Designing a nanobody against a DUF4406 domain-containing protein

The target is a DUF4406 domain-containing protein from metagenomes.

Target sequence: MRVIYIAGKYRDTTSIDKLNNINHHTRVAYKLLLEGWAVFSPIMNTAHFDDLSQEIIMSNDLEILSRCDAIYVLNNWEDSRGAKMELAVARKLKMEIYYEENIKQAKMLKGGER

Starting nanobody, numbered sequentially like the target: QVQLQESGGGLEQAGDSLRLSCAASGLTFSNGAMGWFRQAPGKEREFVAYIRFRDGSTYYTNSVKGRFTISRDNAKNTVYLQMNSLKPEDTAVYYCARYLWSGRDTGAELYFYWGQGTQVTVSS

This is the structural model for those sequences.
């Protein structure tokens, strides 16, 4: 069974936005489990450790990442310094890299009818 | 918050010695590594040396082996670069940088924190 690491935005300025980031990781983790992966989500692992420094969290996450077979990169990764570092490490280790599909254009509709 | 501050740069003559210091704050020297990089005018930043904190192991780029020594003082949260037998080609801005995981790498893109740099100039 191969292990996949989910990389994406996890830190945020409000508790609601942090919760949304956790939910994003959760939905992706669920999908990947159904596809037969063993799944690791760093945000689900350390979400409640708000008093730990970014150095400690990133060091922990990179150790686990280096032991995974693949990285799954969420579509918000460019907004995250941590996700950028994780992707750089994954490239150096020549890990399999998967990108979440990105729907760049929504319909340009006013008023919400249609 | 992590801060790295280099000091000890200056103007030296070829054959002389110089010691650089990198004082770290907001860090613990318990995991990962500290490294030194240098950047000559018009060139890419290049790896010089690192020291791993777990076992004290060191690694040097070939052009400095036998001349430069990296060391640490955990009580002062400081890493040193002793540069002996200086050459004009050692002229550069020297940066210290923090590597957060137990892997071994010399790529600048894998270092998470960086200092502001200190100038070393070696005249012939």

All structures and outcomes here are computed predictions about the binding interface, not measurements.

Design 1. Does aspartate in place of the binder's Arg104 improve the fit with the target?

Prediction: Yes, modelled binding improves over the starting nanobody. Neither side chain at this CDR3 position holds a steady contact with the target, so any effect is probably indirect. Elsewhere, binder Val2 now meets target Glu55, and binder Trp101 meets target Lys92. This design becomes the reference, the best so far and the basis for further replacements.

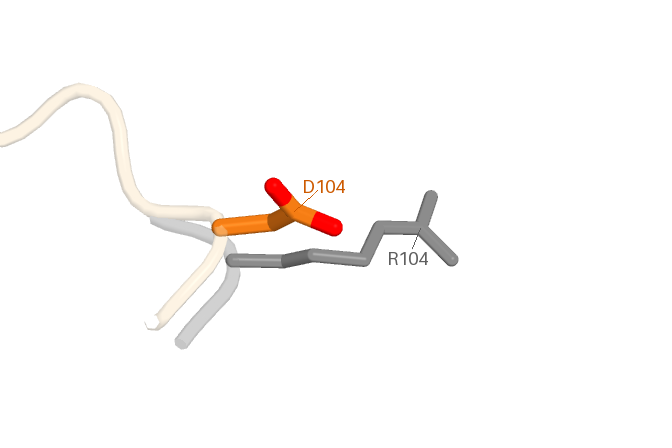
Aspartate in place of Arg104, with the old side chain gray and the new one orange; target residues, blue in close-ups, are too distant to appear here. Only one of the repeated predictions is pictured each time, with dashes for its possible hydrogen bonds; a bond that most other predictions lack is treated as absent in the text.

Design 2. Does aspartate in place of the binder's Phe112 do anything to binding at all?

Prediction: Yes, it greatly weakens predicted binding. In the reference, this CDR3 ring lies against the target's Gln54, Met58, Arg81 and Met85. With aspartate, the nanobody cannot be placed reliably. A short, charged group is probably a poor partner for the two methionines.

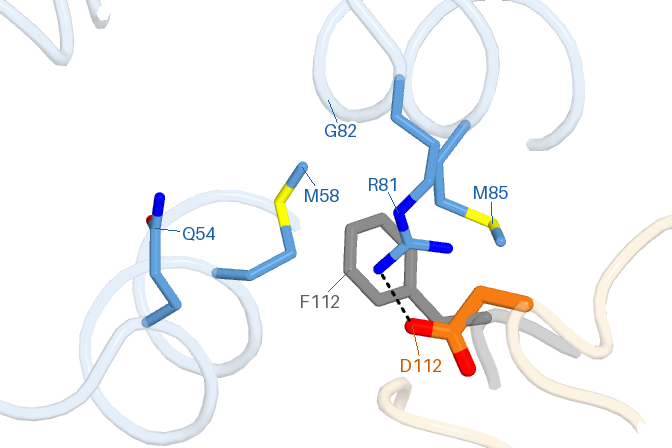
Aspartate in place of Phe112, with target Gln54, Met58, Arg81, Gly82 and Met85.

Design 3. Which label suits glutamine in place of the binder's Phe112: beneficial, detrimental or neutral?

Prediction: Detrimental. Glutamine touches target Met85 and makes a backbone hydrogen bond with target Arg81, but the ring's packing against Gln54, Met58 and Arg81 is gone. A flexible polar side chain apparently covers too little of this patch.

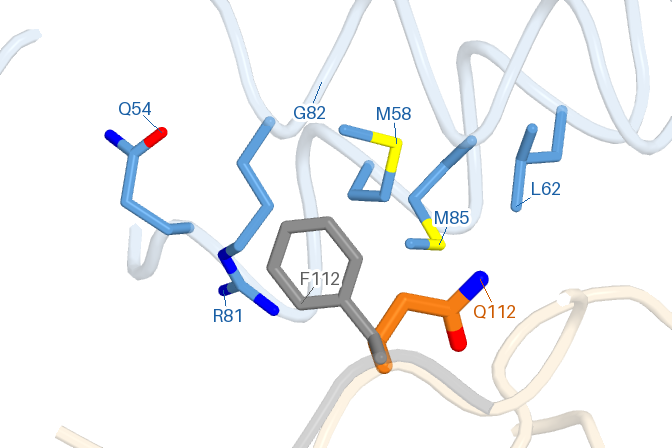
Glutamine in place of Phe112, with target Gln54, Met58, Leu62, Arg81, Gly82 and Met85.

Design 4. Which better describes the design with histidine in place of the binder's Arg98: stronger than the reference, or weaker?

Prediction: A weaker binder is expected. The CDR3 arginine forms a salt bridge with target Glu55, whereas histidine, shorter and mostly uncharged, only rests against it. Glu55 also loses its contact with binder Val2 and its hydrogen bonds with binder Thr28.

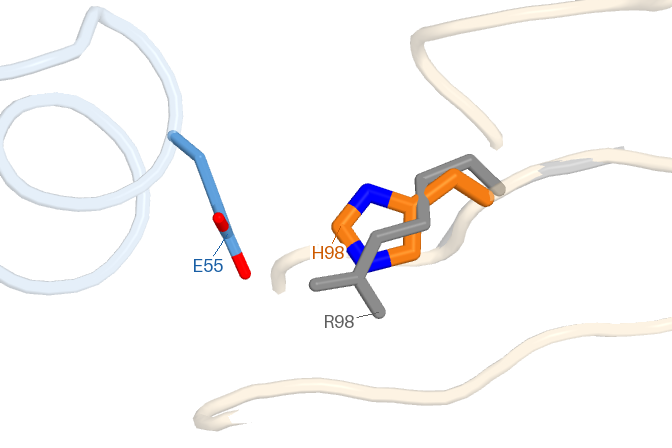
Histidine in place of Arg98, with target Glu55.

Design 5. Are glutamine in place of the binder's Arg98 and phenylalanine in place of its Leu110 likely to hurt the interaction?

Prediction: Yes, together they likely hurt it. Glutamine gives up the salt bridge with target Glu55 and finds no lasting partner. Further along CDR3, phenylalanine keeps leucine's contacts with target Ala88 and Val89 and adds Lys92. The lost charge pair is a plausible cause, but neither replacement is tested alone.

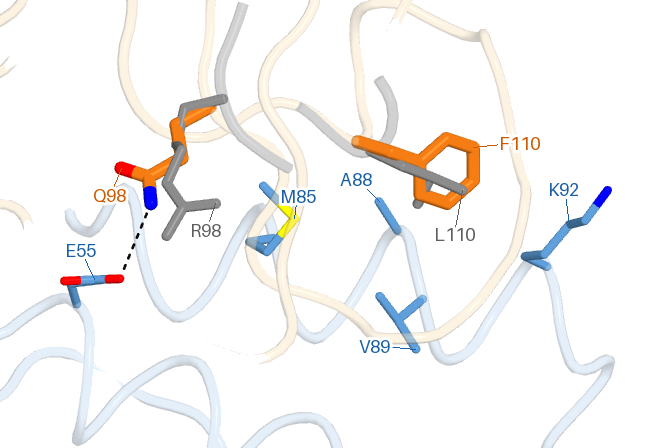
Glutamine in place of Arg98 and phenylalanine in place of Leu110, with target Glu55, Met85, Ala88, Val89 and Lys92.

Design 6. Does valine in place of the nanobody's Tyr111 make a stronger binder?

Prediction: Yes, it is computed to be stronger. Both side chains at this CDR3 position only graze target Met85, so local contacts do not explain the gain. Binder Glu109 gains a salt bridge with target Lys92, and binder Leu27 meets target Glu55, while binder Thr28 and Ser102 lose hydrogen bonds to target Glu55 and Glu63, respectively. Val111 joins Asp104 in the reference.

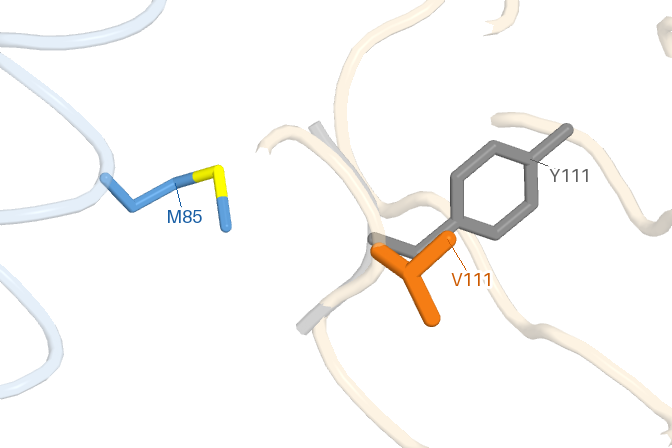
Valine in place of Tyr111, with target Met85.

Design 7. Do tryptophan in place of the binder's Asp105 and glutamate in place of its Phe112 improve complementarity at the interface?

Prediction: No, modelled binding worsens sharply. The CDR3 tryptophan still touches target Lys92 but cannot keep aspartate's salt bridge. Glutamate gains a salt bridge with target Arg81, yet gives up all the ring's packing. Contacts also shift elsewhere, including in CDR1. The new charge pair apparently cannot offset the combined losses.

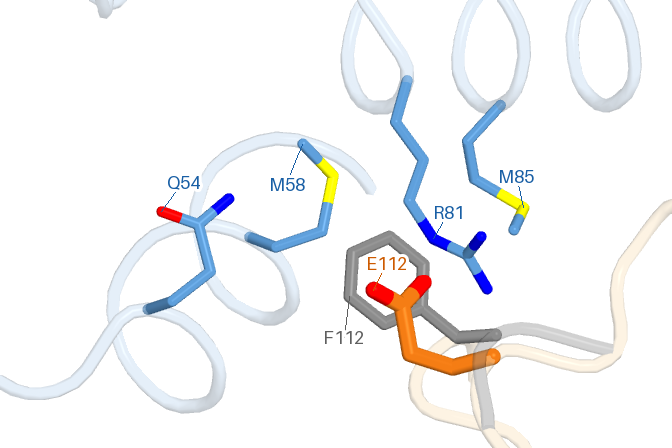
Glutamate in place of Phe112, with target Gln54, Met58, Arg81 and Met85.

Design 8. Do arginine in place of the binder's Glu109 and leucine in place of its Phe112 affect binding at all?

Prediction: Yes, they weaken predicted binding severely, and no dependable arrangement of the complex emerges. Arginine reverses the charge that pairs with target Lys92, while leucine, although nonpolar, offers less surface than a ring to target Met58 and Met85. Either replacement or both could be responsible.

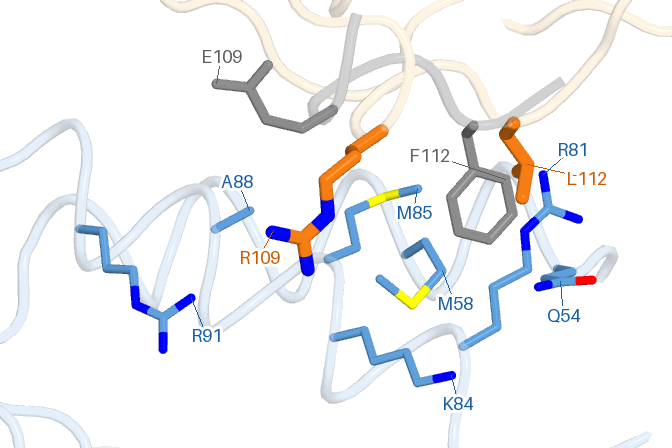
Arginine in place of Glu109 and leucine in place of Phe112, with target residues including Met58, Arg81, Lys84, Met85 and Arg91.

Design 9. With Val111 now in the reference, is glutamine in place of the binder's Phe112 beneficial, detrimental or neutral?

Prediction: Strongly detrimental. Only the backbone hydrogen bond with target Arg81 remains at this position, without the packing against target Gln54, Met58, Arg81 and Met85. Glutamine falls short in both backgrounds, suggesting that the ring's coverage is what matters.

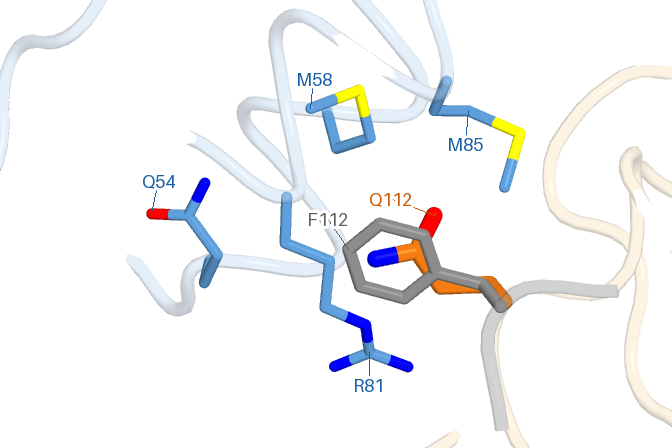
Glutamine in place of Phe112, with target Gln54, Met58, Arg81 and Met85.

Design 10. Is the design with serine in place of the binder's Asn31 stronger than the reference, or weaker?

Prediction: Neither; it is expected to bind about equally well. Both small polar residues at this CDR1 position only brush target Ser59, so there seems little to gain or lose. The reference keeps Asn31.

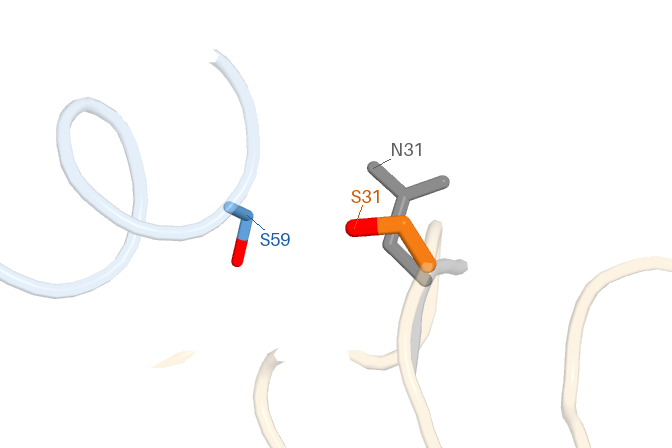
Serine in place of Asn31, with target Ser59.

Design 11. Could you say whether glutamine in place of the binder's Leu27 is likely to hurt the interaction?

Prediction: No, the interaction probably stays about the same. This CDR1 position shifts its contact from target Glu55 to Ile56. Binder Phe29 takes up a contact with Glu55, while binder Phe112 loses one with target Met58. These exchanges may cancel out, and the replacement is not kept.

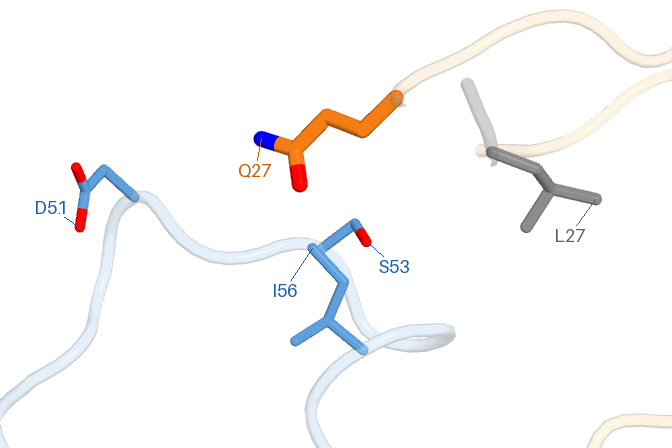
Glutamine in place of Leu27, with the old binder overlaid on the new pose beside target Asp51, Ser53 and Ile56.

Design 12. Do valine in place of the nanobody's Leu27 and serine in place of its Asp105 make a stronger binder?

Prediction: No, it should bind about as well. The shorter valine scarcely reaches target Glu55, and serine stays against target Lys92 without the salt bridge. That bridge may be dispensable because binder Glu109 also pairs with Lys92. The reference is unchanged.

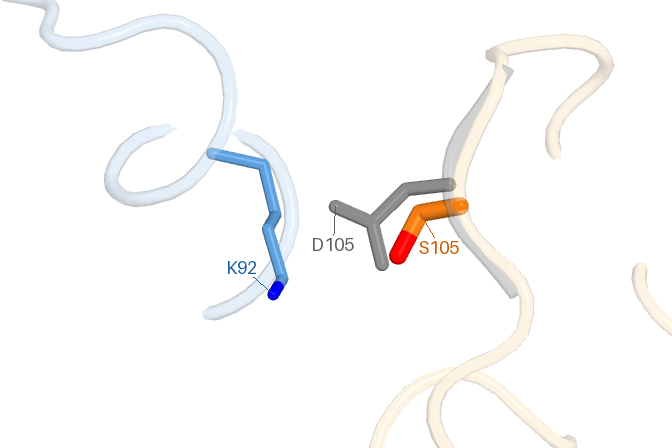
Serine in place of Asp105, with target Lys92.

Design 13. Does lysine in place of the binder's Glu109 improve complementarity with the target?

Prediction: No, computed binding worsens. The salt bridge with target Lys92 gives way to a glancing contact with target Met85, and neighbouring binder Leu110 loses its packing against target Val89 and Lys92. A positive charge near Lys92 may push this stretch of CDR3 away.

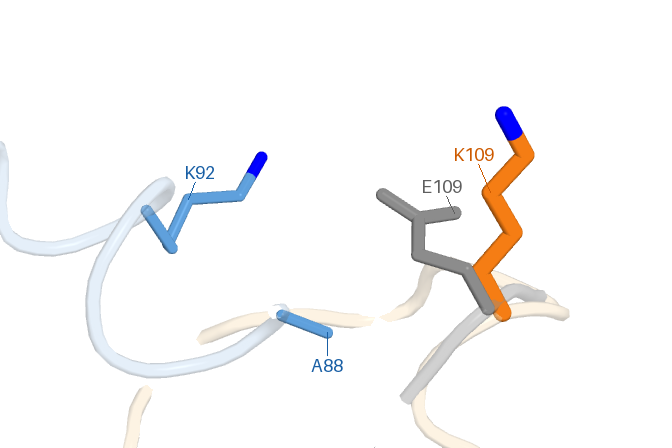
Lysine in place of Glu109, with target Ala88 and Lys92.

Design 14. Does isoleucine in place of the binder's Tyr113 do anything to binding?

Prediction: Yes, it weakens modelled binding. This tyrosine, near the end of CDR3, lies against target Arg81, which isoleucine hardly reaches. Binder Leu27 also loses contact with target Glu55, and binder Trp101 loses a hydrogen bond to target Ser66. A long, flat ring may both suit the arginine and help seat the loop.

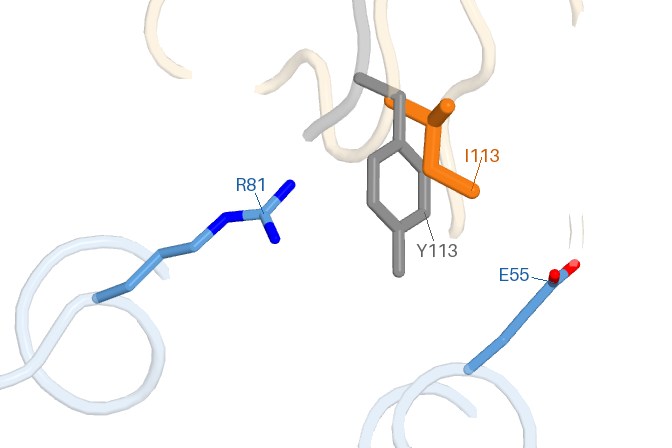
Isoleucine in place of Tyr113, with target Glu55 and Arg81.

Design 15. Which label fits tryptophan in place of the binder's Leu27 together with leucine in place of its Trp101: beneficial, detrimental or neutral?

Prediction: Detrimental, by a wide margin. In CDR3, Trp101 spans target Leu62, Val89, Lys92 and Leu93 and hydrogen-bonds to Ser66. Leucine retains only Leu62 and Val89. The new tryptophan at 27 meets target Ile56 instead of Glu55, and binder Leu100 gains contact with Leu62. Reduced coverage at 101 is the likelier cause, though this pair cannot establish it.

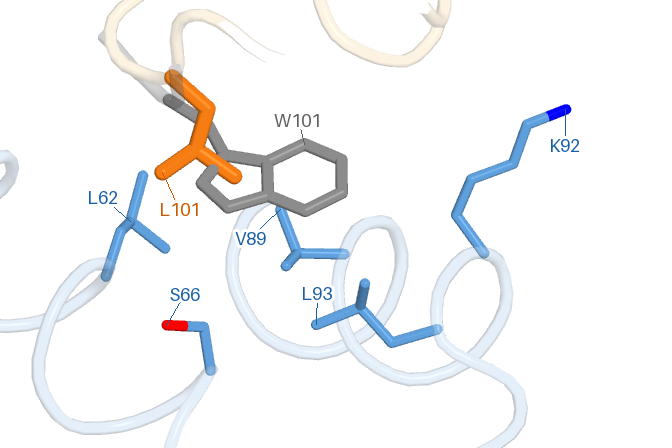
Leucine in place of Trp101, with target Leu62, Ser66, Val89, Lys92 and Leu93.

Design 16. With alanine in place of its Leu110 and asparagine in place of its Phe112, is the binder stronger than the reference, or weaker?

Prediction: A much weaker binder is expected, with no trustworthy placement on the target. Alanine shortens the side chain that covers target Ala88, Val89 and Lys92, and asparagine removes the ring beside target Met58 and Met85. Together they probably strip away too much nonpolar surface.

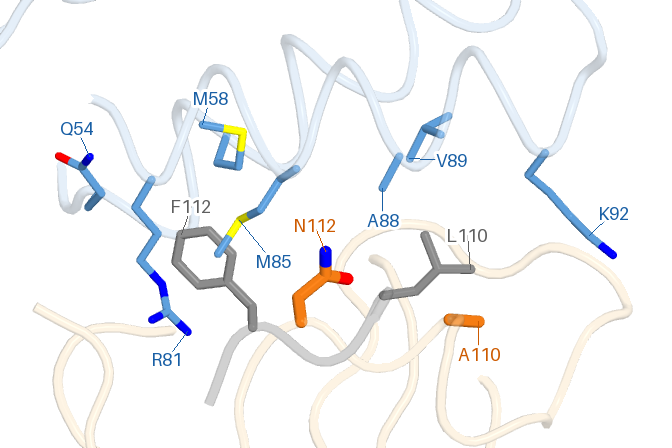
Alanine in place of Leu110 and asparagine in place of Phe112, with target residues including Met58, Met85, Ala88, Val89 and Lys92.

Design 17. Are asparagine in place of the binder's Ser102 and tryptophan in place of its Phe112 likely to harm the interaction?

Prediction: No, they should actually help. Tryptophan keeps the contacts with target Met58, Arg81 and Met85, including the backbone hydrogen bond with Arg81, and trades Gln54 for Gly82. Asparagine just reaches target Glu63, where serine has no steady partner. The larger ring may fill its patch better, but the credit cannot be separated. Both replacements enter the reference.

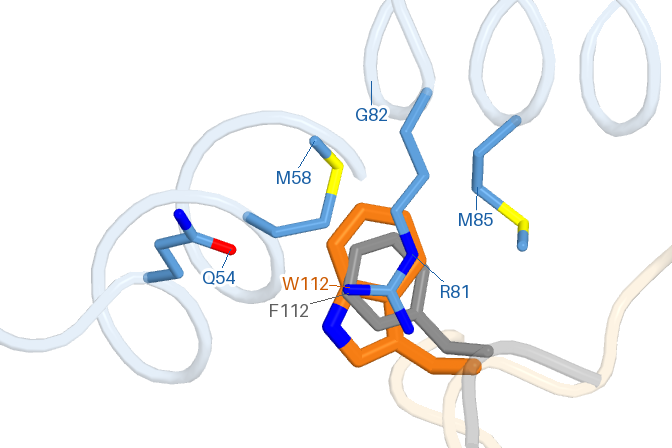
Tryptophan in place of Phe112, with target Gln54, Met58, Arg81, Gly82 and Met85.

Design 18. Is the design with asparagine in place of the nanobody's Asp105 a stronger binder?

Prediction: No, it is predicted to bind about as well. The neutral amide loses both the packing and the salt bridge with target Lys92. Binder Leu100 gains a backbone hydrogen bond with target Ser59, and binder Trp112 reaches target Gln54, which may compensate. The reference keeps Asp105.

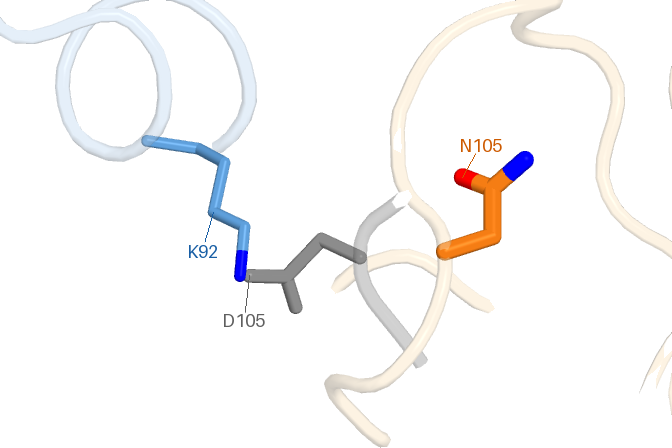
Asparagine in place of Asp105, with target Lys92.

Design 19. Does valine in place of the binder's Trp101 improve the fit at the interface?

Prediction: No, modelled binding becomes far worse. Valine touches target Leu62 and Val89 but loses Lys92, Leu93 and the hydrogen bond to Ser66. At target Glu55, binder Arg98 regains a salt bridge while binder Tyr113 loses a hydrogen bond. As with leucine here, a smaller nonpolar side chain seems unable to match tryptophan's reach and hydrogen bonding.

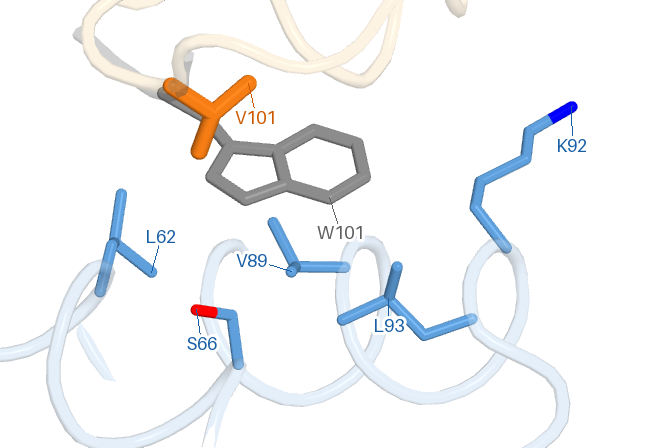
Valine in place of Trp101, with target Leu62, Ser66, Val89, Lys92 and Leu93.

Design 17 is the best overall, carrying Asn102, Asp104, Val111 and Trp112. It is predicted to bind far better than the starting nanobody, with moderate confidence in the modelled interface.

Final sequence: QVQLQESGGGLEQAGDSLRLSCAASGLTFSNGAMGWFRQAPGKEREFVAYIRFRDGSTYYTNSVKGRFTISRDNAKNTVYLQMNSLKPEDTAVYYCARYLWNGDDTGAELVWYWGQGTQVTVSS

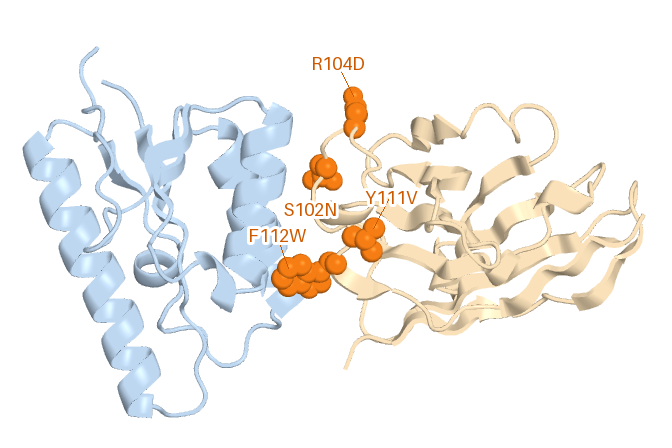
The whole final complex, with the target pale blue, the binder pale orange and the side chains that differ from the start as orange spheres.

What does this target want from a binder? The predictions favor a CDR3 that lays broad side chains across the target's helices. Binder position 101 does best with tryptophan, covering target Leu62, Val89, Lys92 and Leu93 and bonding to Ser66. Position 112 calls for an aromatic ring, phenylalanine or tryptophan, against target Met58, Arg81 and Met85. Binder Leu110 adds nonpolar contact with target Ala88 and Val89, although it is never replaced alone.

Around this core, the predictions favor binder Glu109 opposite target Lys92, with binder Tyr113 and Arg98 near target Glu55, even though the Arg98 salt bridge is absent from the final model. Binder Asp104 and Val111 help for reasons their own contacts do not reveal, while positions 27, 31 and 105 tolerate modest replacements. The changes to avoid are smaller side chains at 101, acidic or amide side chains at 112, a positive charge at 109, and the loss of Arg98 or Tyr113.